The starting design is a nanobody that sits against a HicB family antitoxin, from a type II toxin-antitoxin system of an unclassified Castellaniella. All structures and changes in binding described here are computed predictions, not experimental measurements.

Target sequence: MSNVLEYKGYLGTVEFSVEDNCLCGKVEFINDLILFEGTSIKEIQQAFRDAIDHYLQSCAARQVPPEHPFKGSFNVRVGRDLHQKAAYEARRRGVALNELIIQALKNEMRASG

Starting nanobody: EVQLVESGGGLVQPGGSLRLSCAASGFTSSRNVDAWFRQAPGKEREGVSGIRPSSGITYYADSVKGRFTISSDNAKNTVYLQMNSLRPEDTAVYYCARLVFVGRYLWMGGDYHYWGKGTLVTVSS

A model of the two together, with the target as the first chain:
């Protein structure tokens, strides 16, 4: 079960706040801070869409490319030992290190479901 | 008049810790989010952490989760950012902000927010 909203490639998470008496949302996986809220499921869904539309319109007006949550690349620190092991394994399989890592991630995502 | 004053920046070695403070004056609002942003040289400003003072709900960028902790002292109108396990990539000017909702959403690039002048954090050996 997921409390995740999706709109134009952006993801938002929602939680309930007793203290604020609202549904409280945040756009995930971008460096900008975009929050949204509502008092009903319908309201917070609309607030999420409005927030994204406003963000995109502002980026276009400024001629700045909007940040997207999933660019297909990211950096990790794996430590010297794991790096060496992965490089040797990639060479043994006859694939680039990047391809080995992609395969490993695909396997993990299938196992996690 | 609304003012935010950051303090606590400085030079620290990798793996070290710093605590940033943001003292606010001149305003009261229950519908705001207090937040820390940072801007590294040559990069765009990015959100680091936020807190709703009324409920204590916190927000963290993925890059700082588990290392940074935001908190507030409502009696002192002050927000803190405890930064642990600092890395060279955390080097930036850190800004305190009080973000205000427009309708039912809030975005850091909006025109209605209040910003401090920033405090420099340098993580270098």
């Amino acid at each position: 079960m997921s409390n995740v909203l999706e709109y134009k490639g952006y993801l938002g998470t929602v939680e309930f706040s007793v203290e604020d008496n609202c549904l409280c949302g945040k756009v995930e996986f971008i460096n900008d801070l975009i929050l949204f809220e509502g008092t009903s499921i319908k309201e917070i869904q609309q607030a999420f869409r409005d927030a994204i539309d406003h963000y995109l319109q502002s980026c276009a007006a400024r001629q700045v490319p909007p940040e997207h949550p999933f660019k297909g690349s990211f950096n990790v620190r794996v430590g010297r030992d794991l790096h060496q092991k992965a490089a040797y394994e990639a060479r043994r399989r006859g694939v680039a290190l990047n391809e080995l890592i992609i395969q490993a991630l695909k396997n993990e995502m299938r196992a996690s479901g | 008049e609304v003012q935010l004053v950051e303090s606590g920046g400085g030079l620290v070695q990798p793996g070290g810790s710093l605590r940033l403070s943001c003292a606010a004056s001149g305003f009261t609002s229950s519908r705001n989010v207090d937040a820390w942003f940072r801007q590294a040289p040559g990069k765009e400003r990015e959100g680091v952490s936020g807190i709703r003072p009324s409920s204590g709900i916190t927000y963290y960028a993925d890059s700082v989760k588990g290392r940074f902790t935001i908190s507030s002292d409502n009696a002192k109108n002050t927000v803190y950012l405890q930064m642990n396990s600092l890395r060279p990539e955390d080097t930036a000017v850190y800004y305190c902000a009080r973000l205000v909702f427009v309708g039912r959403y809030l975005w850091m690039g909006g025109d209605y927010h209040y910003w401090g002048k920033g405090t420099l954090v340098t993580v270098s050996s």

Numbering runs sequentially along each chain, without an antibody scheme. The binder's CDR3 loop pairs backbone to backbone with target Leu33, Leu35 and Glu37 and rests aromatic side chains on a neighboring helix. CDR1 and CDR2 meet an acidic patch that includes target Asp20 and Glu37. Each candidate is made from, and compared with, the parent sequence, meaning the best design so far.

## Candidate 1

Binder Arg52 forms salt bridges with target Asp20 and Glu37, Phe101 lies on target Leu35 and Glu37, and Tyr105 nestles against target Phe36 and the helix. What does R52G/F101W/Y105P do?

Predicted binding is greatly reduced, and no reliable pose emerges. Lost charge pairing, added bulk or a proline-constrained loop could each contribute, but their effects cannot be separated here.

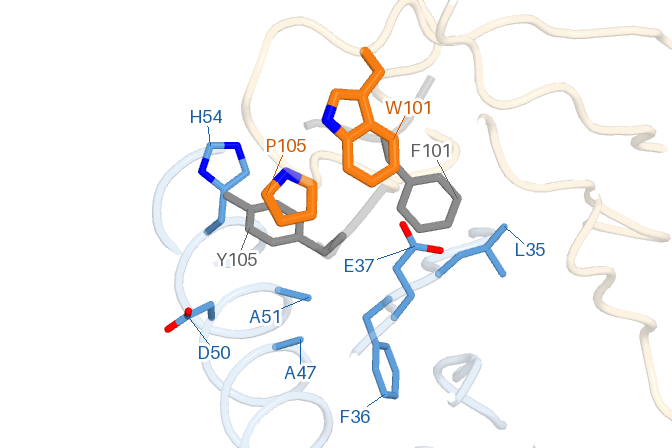
Y105P and F101W near target Leu35, Phe36, Glu37 and His54, with old side chains gray, new ones orange and target residues blue. The close-ups each come from a single predicted structure, whose polar contacts are dashed; a bond that most other predictions lack is treated as absent in the text.

## Candidate 2

Binder Val33 touches target Leu35, Arg52 pairs with the acidic patch, and the Gly109 backbone hydrogen-bonds to target Arg62. How does V33F/R52L/G109I fare?

It brings a large predicted loss, with the binder's placement uncertain. Removing Arg52 is again a plausible cause, although either of the other swaps could crowd the interface.

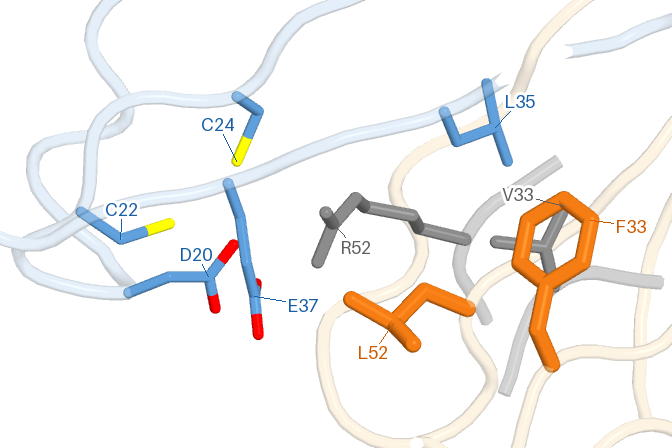
R52L and V33F beside target Asp20, Cys24, Leu35 and Glu37.

## Candidate 3

In CDR1, binder Arg31 makes a salt bridge with target Glu37. What follows from R31L?

Predicted affinity is lower. No dependable pose shows where the leucine goes, but a hydrocarbon side chain cannot replace the attraction to a carboxylate, which may explain the loss.

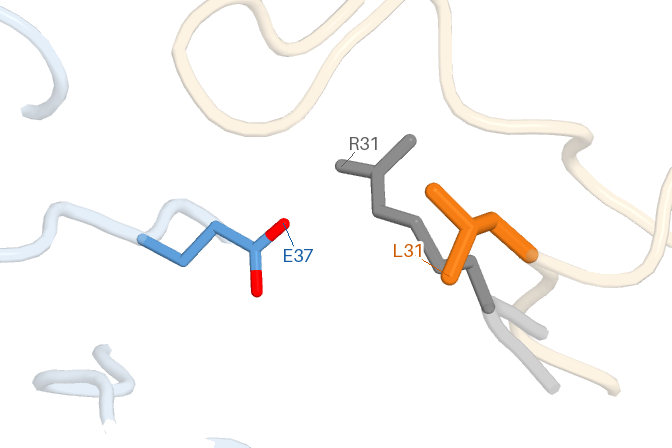
R31L beside target Glu37.

## Candidate 4

Binder Ser54, in CDR2, hydrogen-bonds to target Asp20. What happens when S54A removes its hydroxyl?

Predicted binding is essentially unchanged, and the swap is not kept. Alanine only grazes target Glu19 and Asp20, and binder Tyr105 loses its hydrogen bond to target His54. The hydroxyl seems dispensable, perhaps because other CDR2 residues also engage Asp20.

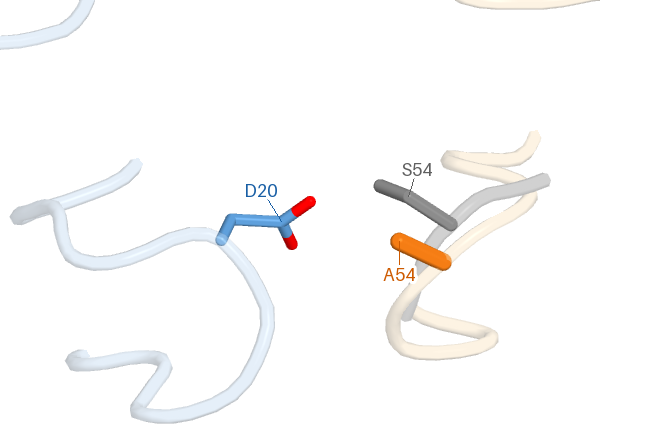
S54A beside target Asp20.

## Candidate 5

Binder Ile57, also in CDR2, brushes target Glu15, Ser17, Asp20 and Cys24. Does I57L make a difference?

The modelled interaction stays about as strong, so the parent sequence stands. Leucine makes similarly glancing contact, suggesting that reshaping a nonpolar group offers little to this largely polar surface.

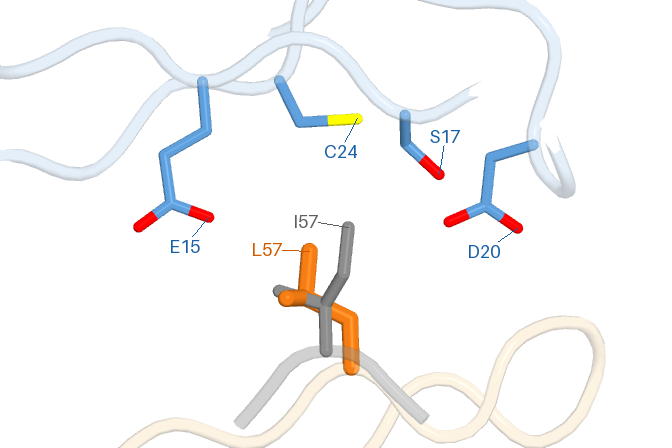
I57L near target Glu15, Ser17, Asp20 and Cys24.

## Candidate 6

At the start of CDR3, binder Leu99 only just reaches target Leu33. What is the effect of L99Y?

The swap is predicted to impair binding and leaves the pose unresolved. So faint an original contact does not explain this, though the larger ring might disturb the base of the loop.

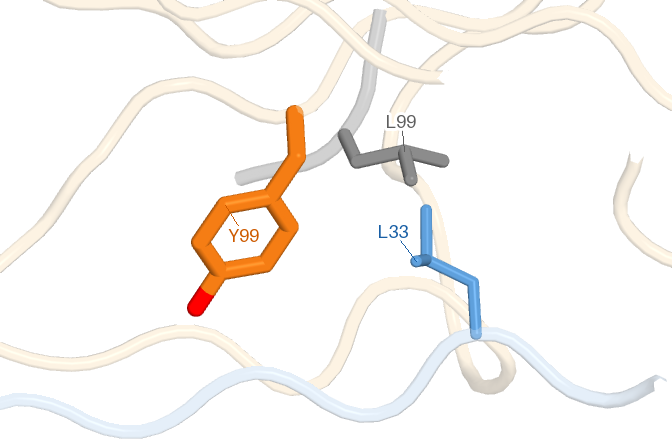
L99Y near target Leu33, with the variant laid onto the parent's pose.

## Candidate 7

The ring of binder Phe101 covers target Leu35 and Glu37. How does the small, polar replacement F101N compare?

Predicted affinity is about the same, and the swap is left behind. Asparagine finds no lasting contact and the binder shifts. Its Arg31 salt bridge and serine bonds to target Asp20 give way, while binder Ser55 and Arg104 make new polar contacts with target Glu37, which may compensate.

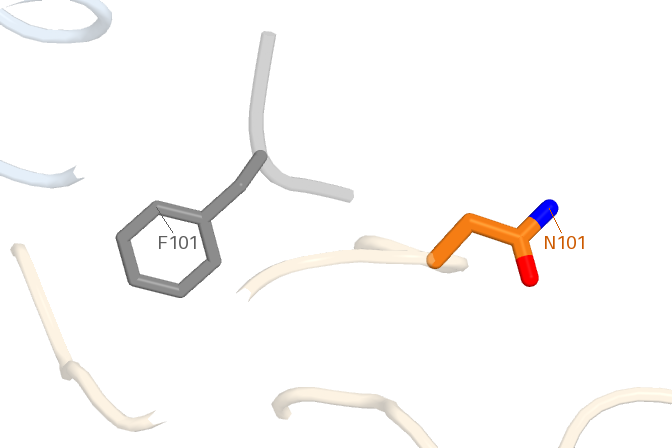
F101N, with the old binder laid onto the new pose and no target residue close enough to draw.

## Candidate 8

Binder Arg31 pairs with target Glu37 in the parent sequence. What if R31F puts an aromatic ring there?

The modelled interaction gets weaker, with no trustworthy pose. Leucine and phenylalanine differ in shape yet both lose ground, pointing to the missing positive charge as the likely cause.

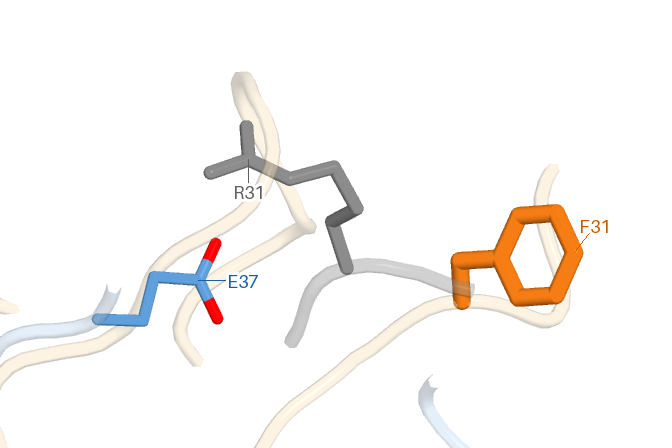
R31F near target Glu37, with the variant laid onto the parent's pose.

## Candidate 9

In CDR3, binder Met108 leans on target Asp32 and Leu33 and shares a backbone hydrogen bond with the latter. What does M108F do?

Predicted affinity is higher, and M108F joins the parent sequence. Phenylalanine keeps the backbone bond and now lies across target Leu33 and Leu35. A broad, rigid ring probably covers these nonpolar side chains better than flexible methionine does.

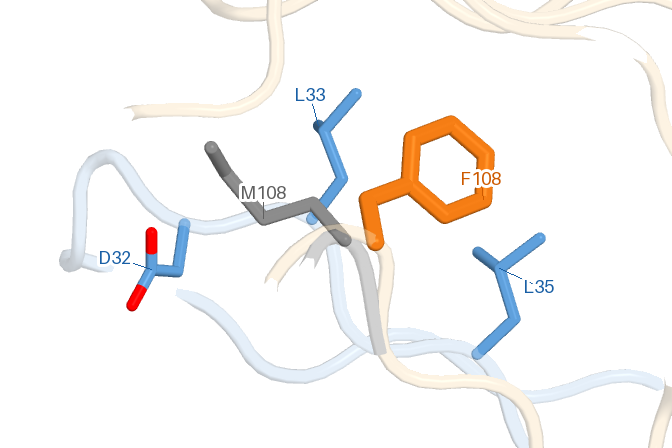
M108F beside target Asp32, Leu33 and Leu35.

## Candidate 10

Binder Ile57 now skims target Asp20, while Trp107 in CDR3 rests against target Asp32, Ile34, Tyr55 and Ser58. How does I57R/W107Y fare?

Predicted binding is reduced. Arg57 gains a salt bridge to target Glu15, but Tyr107 settles only against target His54, and binder Phe108 loses contact with target Leu35. The lost packing appears to outweigh the new charge pair.

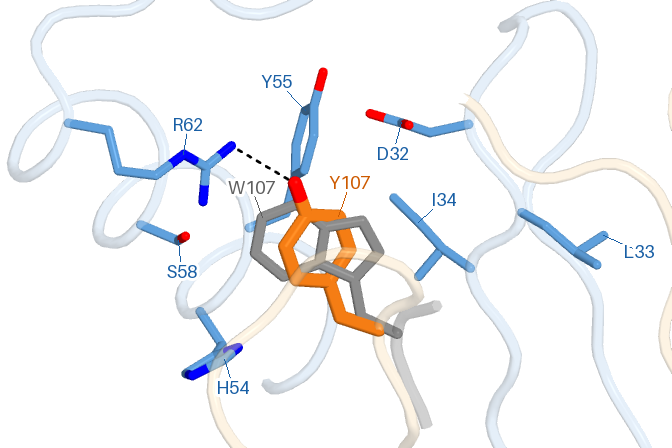
W107Y among target Asp32, Ile34, His54, Tyr55, Ser58 and Arg62.

## Candidate 11

Binder Arg104, in CDR3, bonds to the backbone of target Glu37, lies against that residue and Glu43, and forms a salt bridge with Glu43. What comes of R104S?

The result is a predicted loss. Serine retains only the backbone bond, which suggests that arginine's reach and charge add something beyond strand pairing.

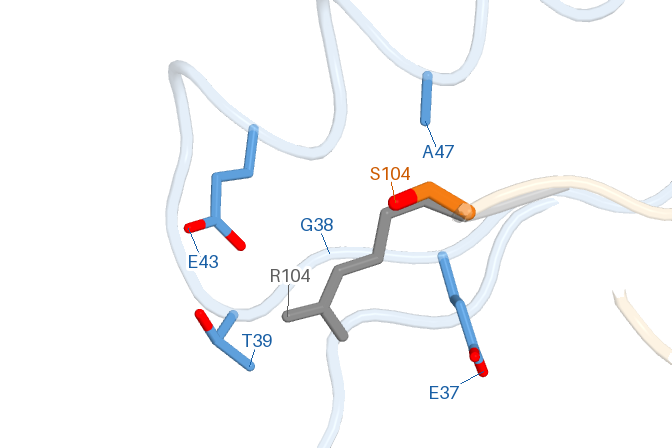
R104S near target Glu37, Glu43 and Ala47.

## Candidate 12

Binder Arg104 pairs with target Glu43, and Trp107 spans target Ile34 and the helix. What happens when R104S/W107Y changes both?

Predicted affinity is lower, and the binder has no well-defined placement. Shrinking both side chains plausibly removes support from separate parts of CDR3.

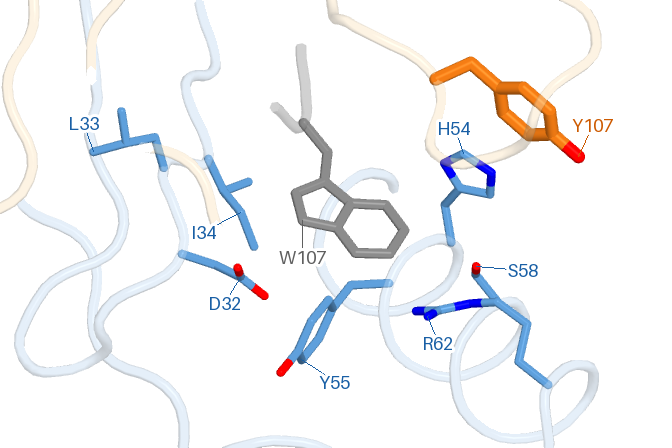
W107Y near target Ile34, His54 and Tyr55, with the variant laid onto the parent's pose.

## Candidate 13

Binder Ile57 hardly reaches target Asp20, whereas Arg104 holds target Glu43 and Trp107 covers target Ile34 and Tyr55. How does I57R/R104S/W107Y compare?

The combination is predicted to impair binding. Arg57 pairs with target Glu15, Ser104 touches target Ala47, and Tyr107 fits along the helix and hydrogen-bonds to target Arg62. These contacts apparently do not repay what Arg104 and Trp107 supply.

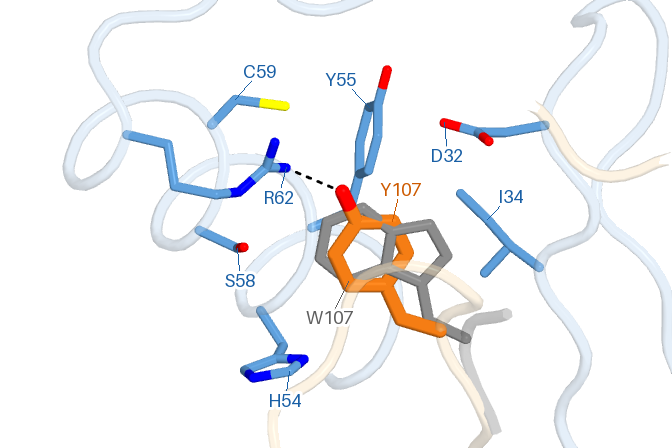
W107Y beside target Ile34, His54, Tyr55, Ser58 and Arg62.

## Candidate 14

Binder Gly110, in CDR3, has no stable target contact, Ile57 grazes target Asp20, and Trp107 sits between target Ile34 and the helix. What does I57R/W107Y/G110D do?

Predicted binding is improved, and all three swaps are carried forward. Arg57 pairs with target Glu15, Tyr107 covers the tryptophan's site and bonds to target Arg62, and Asp110 hydrogen-bonds to target His54. Only G110D separates this from candidate 10, so it tips the balance in this setting, perhaps by steadying the loop against the helix.

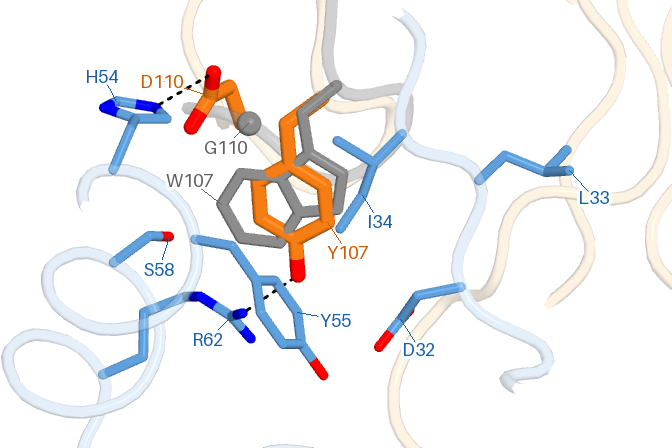
W107Y and G110D near target Ile34, His54, Tyr55, Ser58 and Arg62.

## Candidate 15

Near the end of CDR3, binder His113 makes no persistent contact with the target. Does H113G matter?

The modelled interaction gets stronger, and the swap is kept. Glycine has no steady partner either, though the backbone of binder framework residue Asp62 gains a hydrogen bond to target Asn31. The effect is probably indirect, perhaps through a change in how the loop settles.

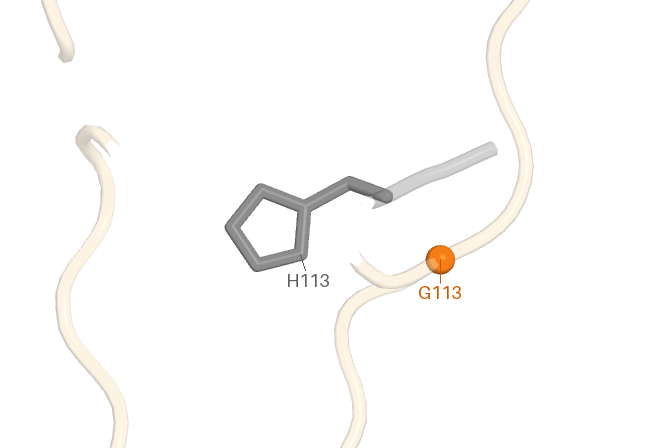
H113G, with no target residue close enough to draw.

## Candidate 16

Neither Val102 nor Asp111 in the binder's CDR3 touches the target consistently. What follows when V102E/D111A relocates a negative charge?

There is a predicted gain, and both swaps enter the parent sequence. Glu102 brushes target His54, while Ala111 remains without a partner. Elsewhere, binder Leu106 gains packing against target Leu35, and Asp110 bonds to target Ser58. Better seating of the loop is plausible, but neither swap can be credited alone.

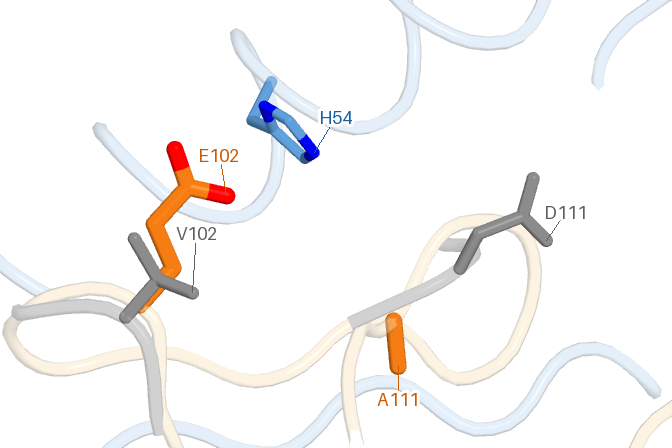
V102E and D111A, shown with target His54.

## Candidate 17

Binder Phe101 now rests on target Leu35, Phe36 and Glu37. What is the effect of F101P?

Predicted affinity is far lower. Proline holds no steady contact, binder Arg57 loses a salt bridge to target Asp20, and binder Arg52 and Arg104 lose some packing. Since asparagine is tolerated here, albeit in an earlier parent, proline's backbone constraint may matter more than the missing ring.

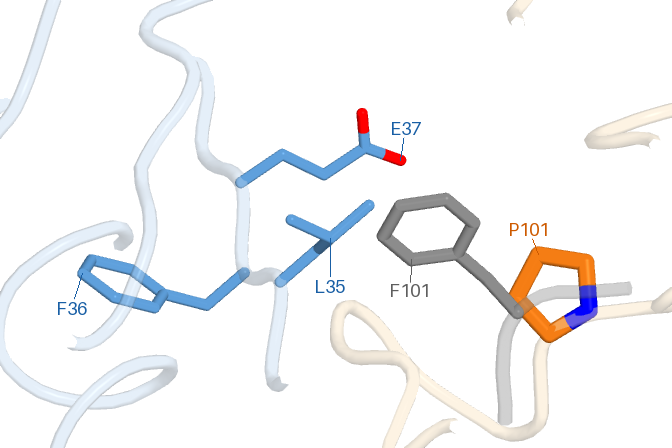
F101P beside target Leu35, Phe36 and Glu37.

## Candidate 18

Binder Tyr107 contacts target Asp32, Ile34 and the helix, where it hydrogen-bonds to Arg62. How does Y107M fare?

The modelled interaction gets much weaker. Methionine touches target Ile34, Ala51, His54 and Tyr55 but misses Asp32, Ser58 and Arg62, and binder Asp110 loses its bond to target Ser58. An aromatic ring, whether tyrosine's or tryptophan's, likely spans this site better than a slender chain.

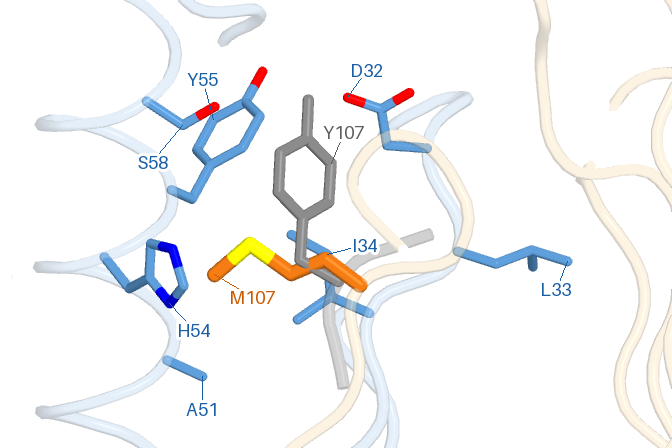
Y107M among target Ile34, Ala51, His54, Tyr55 and Ser58.

## Candidate 19

In CDR2, binder Arg52 forms salt bridges with target Asp20 and Glu37. What does R52Y do?

It causes a large predicted loss, leaving no convincing pose. Neutral tyrosine cannot offset the neighboring carboxylates as arginine does. That likely explanation also fits the glycine and leucine variants, although they carry other swaps.

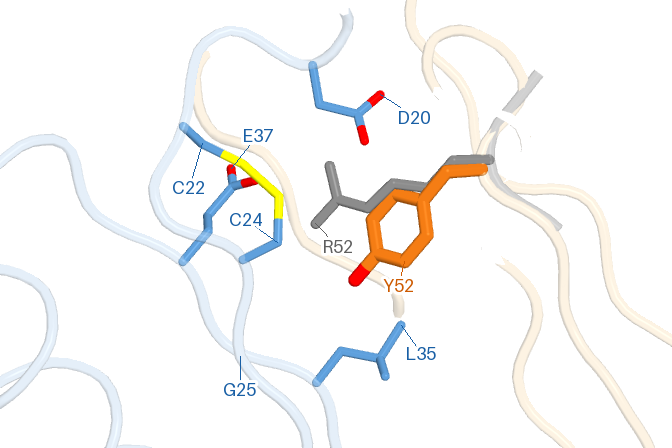
R52Y near target Asp20, Cys24, Leu35 and Glu37, with the variant laid onto the parent's pose.

## The resulting design and its target

Candidate 16 is the best design overall. It carries I57R/V102E/W107Y/M108F/G110D/D111A/H113G, has a confidently modelled interface, and is predicted to bind far better than the starting nanobody.

Final sequence: EVQLVESGGGLVQPGGSLRLSCAASGFTSSRNVDAWFRQAPGKEREGVSGIRPSSGRTYYADSVKGRFTISSDNAKNTVYLQMNSLRPEDTAVYYCARLVFEGRYLYFGDAYGYWGKGTLVTVSS

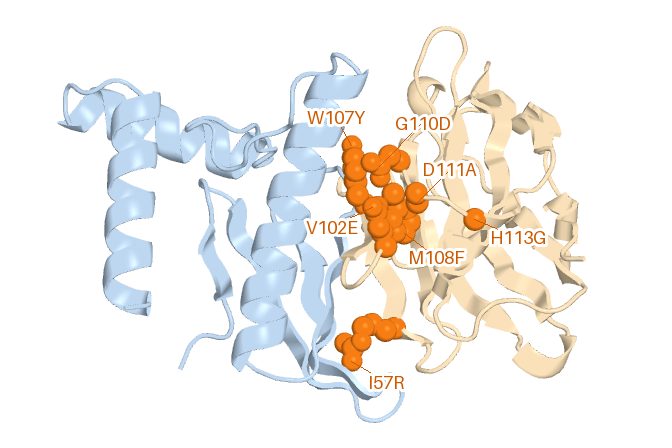
The whole final complex, with the target pale blue, the binder pale orange and side chains that differ from the start as orange spheres.

The predictions favor a binder whose positions 104, 106 and 108 pair with the target backbone from Glu37 to Leu33, with phenylalanine at 108 covering the target's leucines. Against the helix they favor an aromatic residue at binder position 107, alongside the retained Tyr105. Tyrosine at 107 comes out ahead only in designs that also have Asp110, which bonds to target His54 and Ser58.

The target's acidic surface appears to want positive charge, with binder Arg52 facing Asp20 and Glu37, Arg31 facing Glu37, and Arg104 facing Glu43. Binder Arg57 fits this pattern at target Glu15, though its own contribution is never isolated. Positions without steady contacts can matter too, as binder Gly113 shows.

The predictions argue against neutral replacements at binder positions 31, 52 and 104, and against tyrosine at 99, proline at 101 and methionine at 107.